# Shaping a minibinder for [ribosomal protein bS18]-alanine N-acetyltransferase

Our target is the [ribosomal protein bS18]-alanine N-acetyltransferase from Candidatus Faeciplasma.

Target sequence: MKDIPGLIIRDTLPEDLAGIMEIERSCFSSEAWSEGDFLYRLDKPEFVTLTAAFDGEVAGYIAVTGVCGASVDSVAVSKKFRRLGIASRLMIEALSRCGETAFLEVRESNKPAIELYKSLGFRKIGVRRGYYDSPEEDAVVMSRE

Starting binder: VTKEELLRVFEAYFDPPALRELLEELFGREFKTDEEAREFLKEAIESGDIKEALEKGIKKNKRKRRILASISRYFIFMKQ

Here is the predicted structure of the unmutated complex.
Amino acid sequence: MKDIPGLIIRDTLPEDLAGIMEIERSCFSSEAWSEGDFLYRLDKPEFVTLTAAFDGEVAGYIAVTGVCGASVDSVAVSKKFRRLGIASRLMIEALSRCGETAFLEVRESNKPAIELYKSLGFRKIGVRRGYYDSPEEDAVVMSRE
Amino acid sequence: VTKEELLRVFEAYFDPPALRELLEELFGREFKTDEEAREFLKEAIESGDIKEALEKGIKKNKRKRRILASISRYFIFMKQ
Repeated sequence: MKDIPGLIIRDTLPEDLAGIMEIERSCFSSEAWSEGDFLYRLDKPEFVTLTAAFDGEVAGYIAVTGVCGASVDSVAVSKKFRRLGIASRLMIEALSRCGETAFLEVRESNKPAIELYKSLGFRKIGVRRGYYDSPEEDAVVMSRE
Repeated sequence: VTKEELLRVFEAYFDPPALRELLEELFGREFKTDEEAREFLKEAIESGDIKEALEKGIKKNKRKRRILASISRYFIFMKQ
């Protein structure tokens, strides 16, 4: 795993939320979580919420719930900072804190993300038909043991 | 994933007032207390009614869709 100069992966702080919300609205629009949804996670041990800061700017985040297995609830990287391996670094760090078993969902058409998850040891375990909209699309369910 | 573990999953994602509000939305009814809603959830997990309610909620509520989908993935790992 190669270091990315200028990148810091750390626990999310309340002051990160303005930058996180910019990413969230850009990536998820009507399905975007609220600032309150993120705040709810920050003070509870069941959740791992990490910020990727690139030269002090919020570049991405990951939200994982570790009650039984690690559910990757969201991972997003700012359009400005994509293709730098930030999502991979966020995933690796968050999962190292939650244990080895993990699972997630991804748009069937999102081949780059699926290949990333496969490289991290995830495999397809199912399909949720018509799960996504705008456009309507199946979700691939993936897990890592 | 046991039924007890699934209850803990719901309780992680939703504090008691939020869980009550969610269940009122999913099942179209009101509860008198947070504890009444929690007991109802336990019954819905046992009967399997919660699975259908979640699938409907995922399609209906865009803001909560991703959280509800996260919870519903645990049914893939439930033993019958």

Every structure and effect we discuss comes from a computed assessment of the interface, not from measurement.

## Helix 5 and helix 1

Round 1 tries K62P in the binder's helix 5, where the lysine rests on target S30 and forms a salt bridge with D133. Predicted affinity is essentially unchanged, so we keep the starting design. Proline only grazes S30 and E31, and binder R63 loses its bridge to target D37. Those charge pairs seem to contribute little here.

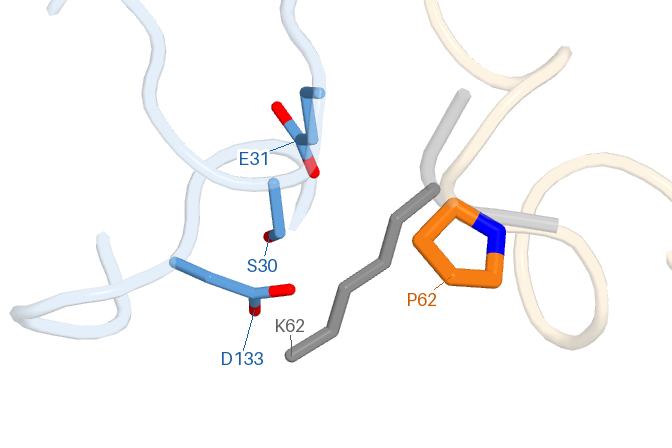
K62P beside target S30, E31 and D133, with the old side chain gray, the new one orange and target residues blue. Here and below, any dashes link polar atoms that lie close in one sampled model; the text follows the consensus of the predictions, so the two can differ.

Round 2 takes us to helix 1 with R8Y/A12V. The arginine lies against target V67, while the alanine touches E46 and hydrogen-bonds to Y40 through its backbone. The modelled interaction gets stronger, and this becomes the running best. Tyrosine keeps V67 and adds a hydrogen bond to E46, while valine also reaches F47 and V67. Fuller coverage of this partly hydrophobic patch probably helps, though we cannot divide the credit.

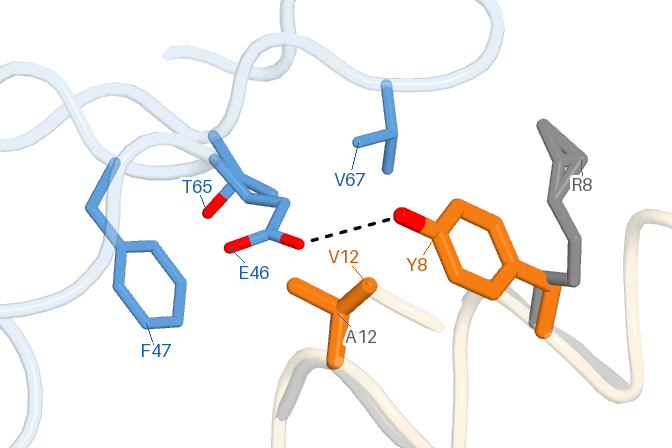
R8Y/A12V with target E46, F47, T65 and V67.

Round 3 is K64R, at a helix 5 position with no lasting target contact. It scores level with the running best and is set aside. Arginine finds no partner either, as we might expect when the charge stays the same.

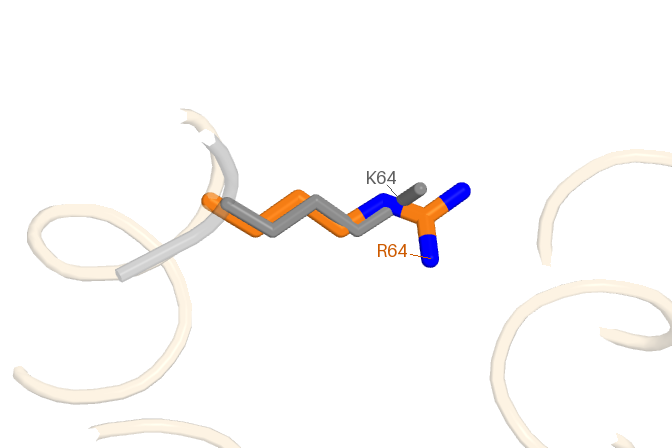
K64R, with no target residue near enough to draw.

Round 4 combines K62Y/R66I/S70Q in helix 5. Binder K62 touches target S30 and E31, and binder S70 hydrogen-bonds to D73. Binder R66 is busier: it pairs with target E24, lies against F28 and W33, and hydrogen-bonds to S74 and the E31 backbone. Predicted affinity decreases sharply, and we discard the variant. Tyrosine has no stable contact, isoleucine touches only E31, and glutamine meets D73 without the hydrogen bond. Losing the arginine's network is a plausible cause, but three things change at once.

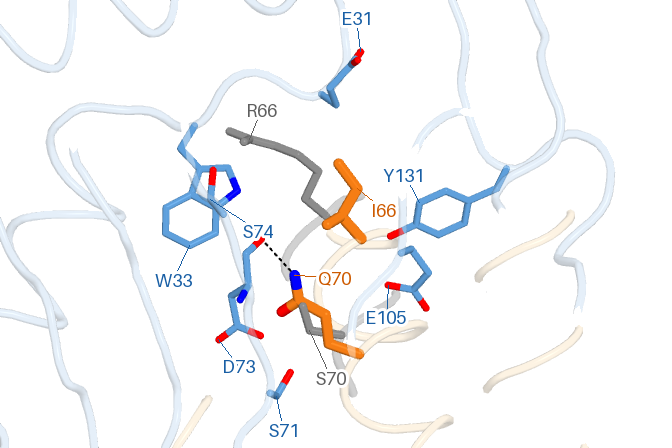
R66I/S70Q among target E31, W33, S71, D73 and S74.

## The far end of helix 5

In round 5 we have F77M, replacing a ring that sits on target F103 and I125. The computed interaction holds steady, and the running best stands. Methionine keeps only F103, so the ring appears dispensable.

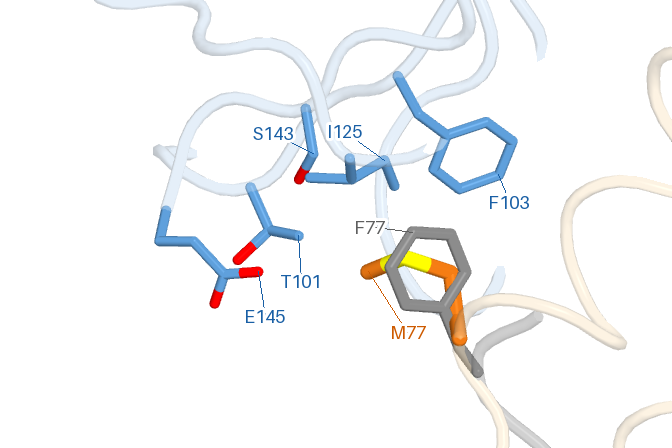
F77M near target F103 and I125.

Round 6 brings Y74R/I76E/F77M. The tyrosine hydrogen-bonds to the target's V67 backbone and touches C68, S71 and F103. The isoleucine skims I125 and V141, and the phenylalanine meets F103 and I125. This variant scores above the running best, and we carry all three substitutions forward.

Look at the new arginine: it hydrogen-bonds to the backbone of target T65, V67, C68 and G69 while still lying on F103. Its guanidinium group offers several donors, well suited to a turn with exposed carbonyls. The glutamate has no steady partner, and the methionine only brushes C68 and F103. That makes Y74R the likeliest contributor, though it is not tested alone.

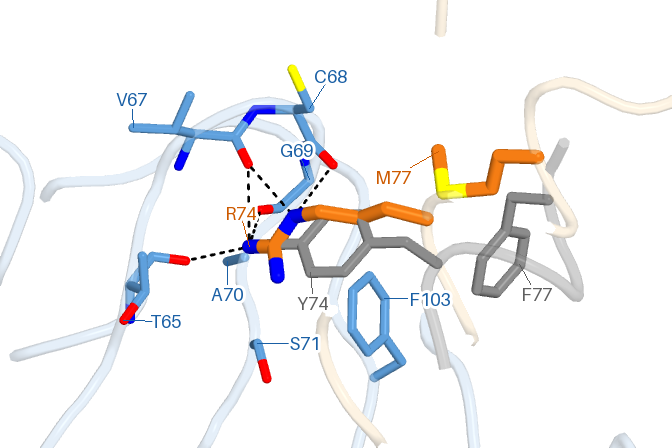
Y74R/F77M with target T65, V67, C68, G69 and F103.

## The junction of helices 4 and 5

Round 7 revisits K62P, with the lysine now touching target S30 and E31 and paired with D133. Predicted affinity stays about where it is, and we keep lysine. Proline retains only E31, again suggesting that the D133 bridge is expendable.

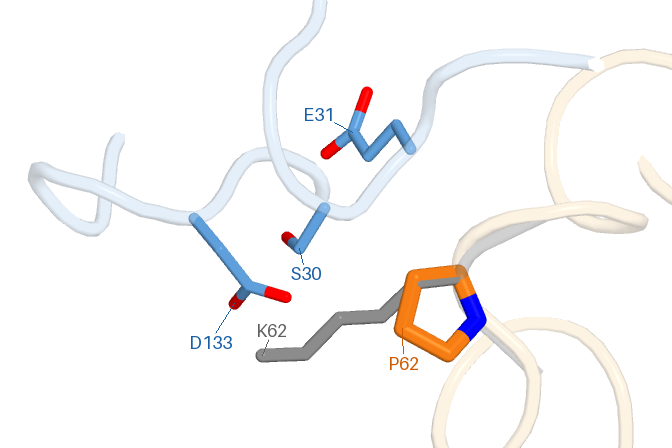
K62P next to target S30, E31 and D133.

Round 8 is K59R in helix 4, where the lysine just reaches target R129 and G130. The modelled interaction shows no real change, so the substitution is left behind. Arginine makes no persistent contact, and the position looks peripheral.

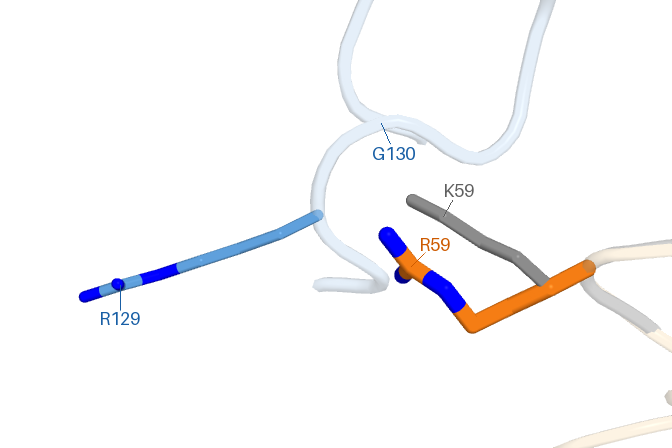
K59R near target R129 and G130.

## Across the target's strands and loops

Round 9 tries R73L in helix 5. This arginine rests on target F103 and V141, close to the like charge of target R128. The variant scores about the same as the running best, which stays. Leucine keeps both hydrophobic contacts, and binder Y13 and R74 gain hydrogen bonds to target S71. Binder S70 switches its bond from S71 to D73. Removing the charge is apparently not sufficient for a gain.

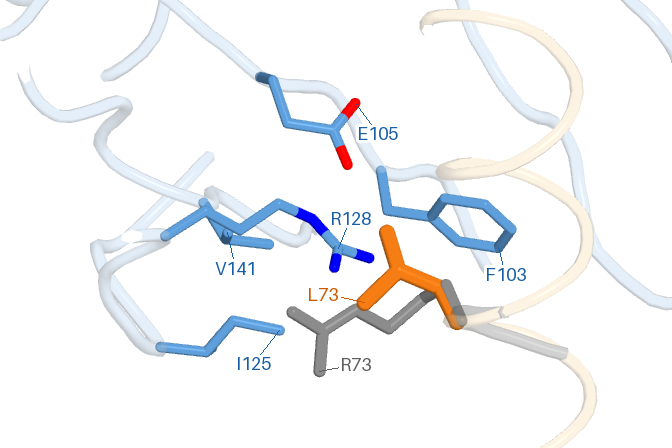
R73L with target F103, R128 and V141.

Round 10 is E5V/Y8V/F14S, in helix 1 and the loop after it. The glutamate touches target C68, the tyrosine hydrogen-bonds to E46 and covers V67, and the phenylalanine grazes Y40. The combination is computed to be highly unfavorable and is dropped. The model cannot place the binder reliably, so we have no new contacts to read. Losing the tyrosine's interactions may matter, or the binder's own packing may suffer.

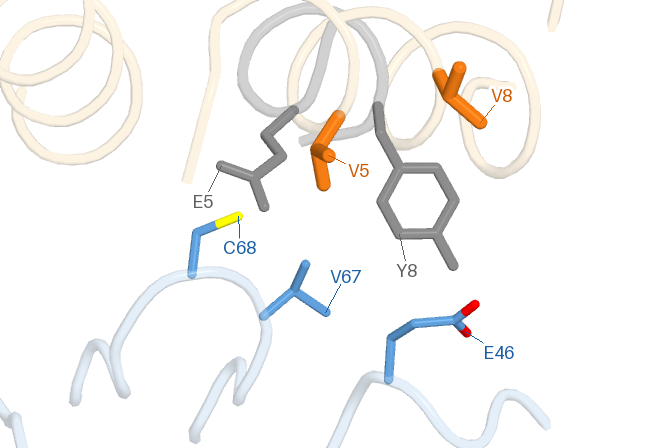
E5V/Y8V laid onto the earlier design's pose, beside target E46, V67 and C68.

Round 11 tests R66I alone, replacing the arginine that engages target E24, F28, E31, W33 and S74. The modelled interaction gets weaker, and arginine stays. Isoleucine touches only target D73, and binder R63 loses its backbone bond to W33. Here we can blame a single substitution. The site probably needs both a long side chain against the aromatic rings and a charged tip for the polar partners.

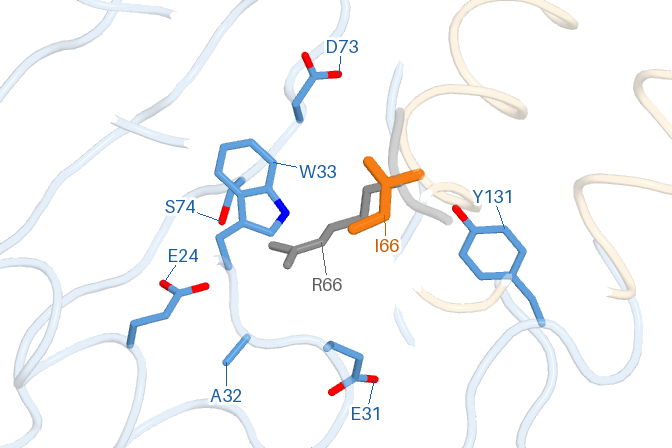
R66I among target E24, E31, W33, D73 and S74.

Round 12 pairs F14P/R74K. The loop phenylalanine lightly touches target Y40, while the arginine holds the backbone of T65, V67, C68 and G69 and lies on F103. We see a large decrease in predicted affinity and keep neither substitution. No trustworthy pose emerges, so the explanation is uncertain. Lysine may be unable to reproduce arginine's spread of hydrogen bonds, or proline may distort the loop.

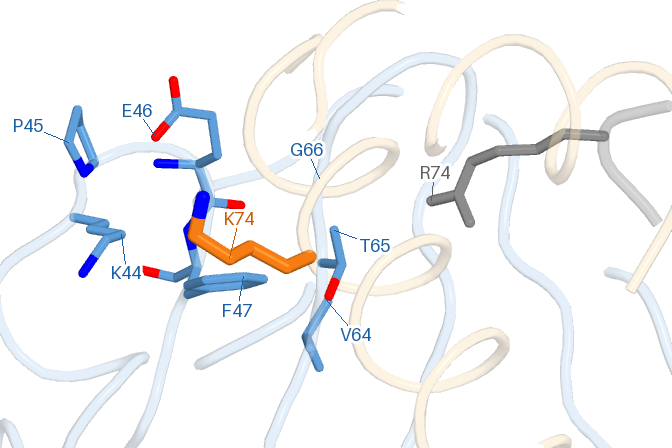
R74K laid onto the earlier design's pose, with target E46, F47, V64, T65 and G66.

Round 13 is R73M, again replacing the arginine on target F103 and V141, near R128. Predicted affinity increases, giving us a new running best. Methionine keeps both contacts, binder Y13 and R74 gain hydrogen bonds to target S71, and binder S70 gains one to D73. Leucine also removes the charge and makes those gains, so the contacts do not explain the difference. Perhaps methionine's flexible, unbranched chain fits this surface better.

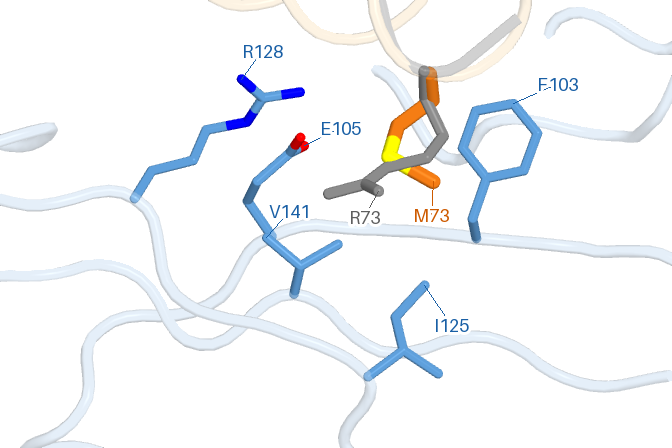
R73M with target F103, R128 and V141.

Round 14 combines D15E/R66M/R74M. The loop aspartate hydrogen-bonds through its backbone to target Y40. Binder R66 has its network around target E24 and W33, and binder R74 engages the target's T65–G69 turn, S71 and F103. The variant scores far below the running best and is rejected. Glutamate adds a salt bridge to target K44, but binder M66 touches only D73, and M74 only C68 and F103. The new bridge probably cannot repay the loss of both arginines' polar contacts.

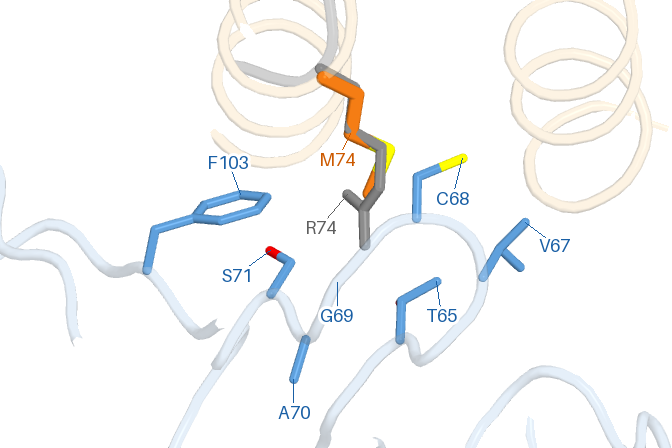
R74M beside target T65, V67, C68, G69, S71 and F103.

Round 15 is Y13S/M73P. The helix 1 tyrosine lies against target F47, T65 and D73 and hydrogen-bonds to T65, S71 and D73. The methionine sits on F103 and V141. The modelled interaction gets much weaker, so both original residues remain. Serine scarcely reaches Y40 and F47, while proline keeps the methionine's partners and adds E105. Serine is probably too short to deliver its hydroxyl, though proline could also strain helix 5.

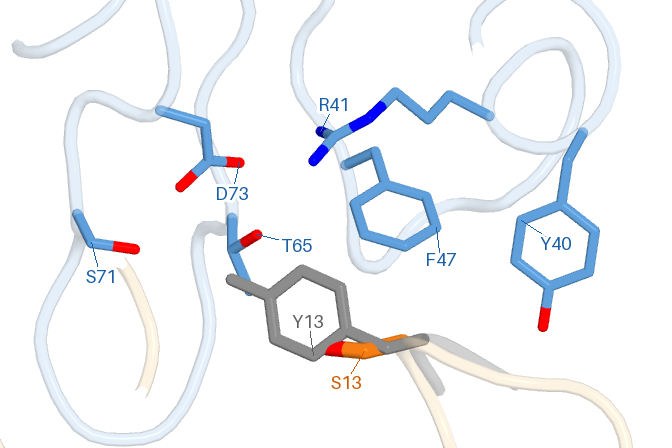
Y13S with target Y40, F47, T65, S71 and D73.

Round 16 brings V12S/K62W/R63Q. The valine touches target E46 and F47, with a backbone bond to Y40, and the lysine meets S30, E31 and D133. The arginine lies on W33, bonds to it through its backbone and pairs with D37. Together the substitutions are computed to be strongly unfavorable, and none is kept. Serine loses F47, tryptophan only brushes E31, and glutamine gives up D37 while gaining contacts with A32. Lost packing on F47 and W33 may contribute, but we cannot single out a cause.

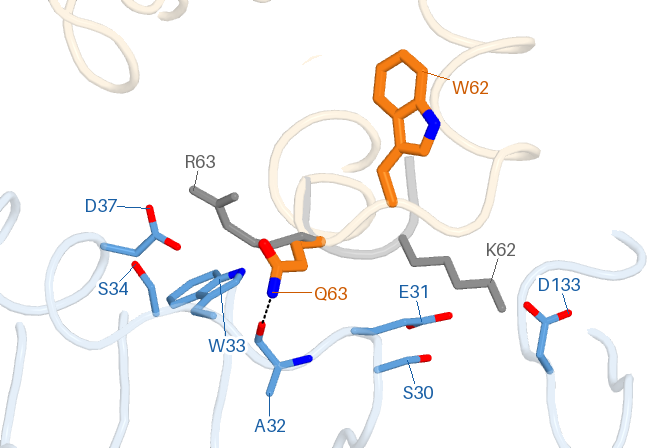
K62W/R63Q among target S30, E31, A32, W33, D37 and D133.

## The whole interface

The best design overall comes from round 13 and carries R8Y/A12V/R73M/Y74R/I76E/F77M. Its predicted affinity is far above the starting design's, and its interface is modelled with confidence.

Final binder: VTKEELLYVFEVYFDPPALRELLEELFGREFKTDEEAREFLKEAIESGDIKEALEKGIKKNKRKRRILASISMRFEMMKQ

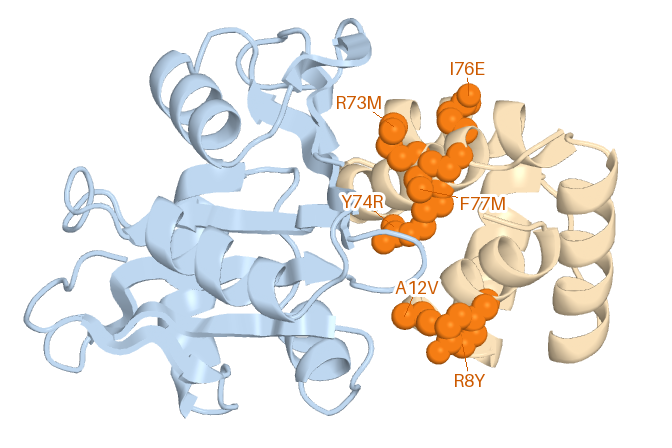
The whole final complex, with the target pale blue, the binder pale orange and side chains that differ from the start as orange spheres.

So what does this target want? In helix 5, the predictions favor arginine at binder position 66, reaching target E24 across F28 and W33. They favor methionine at 73, on target F103 and V141, where leucine brings no gain. They also favor arginine at 74, facing the backbone of the target's T65–G69 turn, although that evidence comes from combined substitutions.

In helix 1, again judging from combinations, they favor tyrosine at 8 and valine at 12 over target E46, F47 and V67. Binder position 13 appears to need tyrosine's reach, with its ring on target F47 and its hydroxyl among T65, S71 and D73.

Binder positions 59, 62, 64 and 77 tolerate the single substitutions tried. The predictions argue against trading either key arginine for a hydrophobic residue or shrinking the helix 1 contacts, and they counsel caution with the binder's F14, since both variants that replace it lose a reliable pose.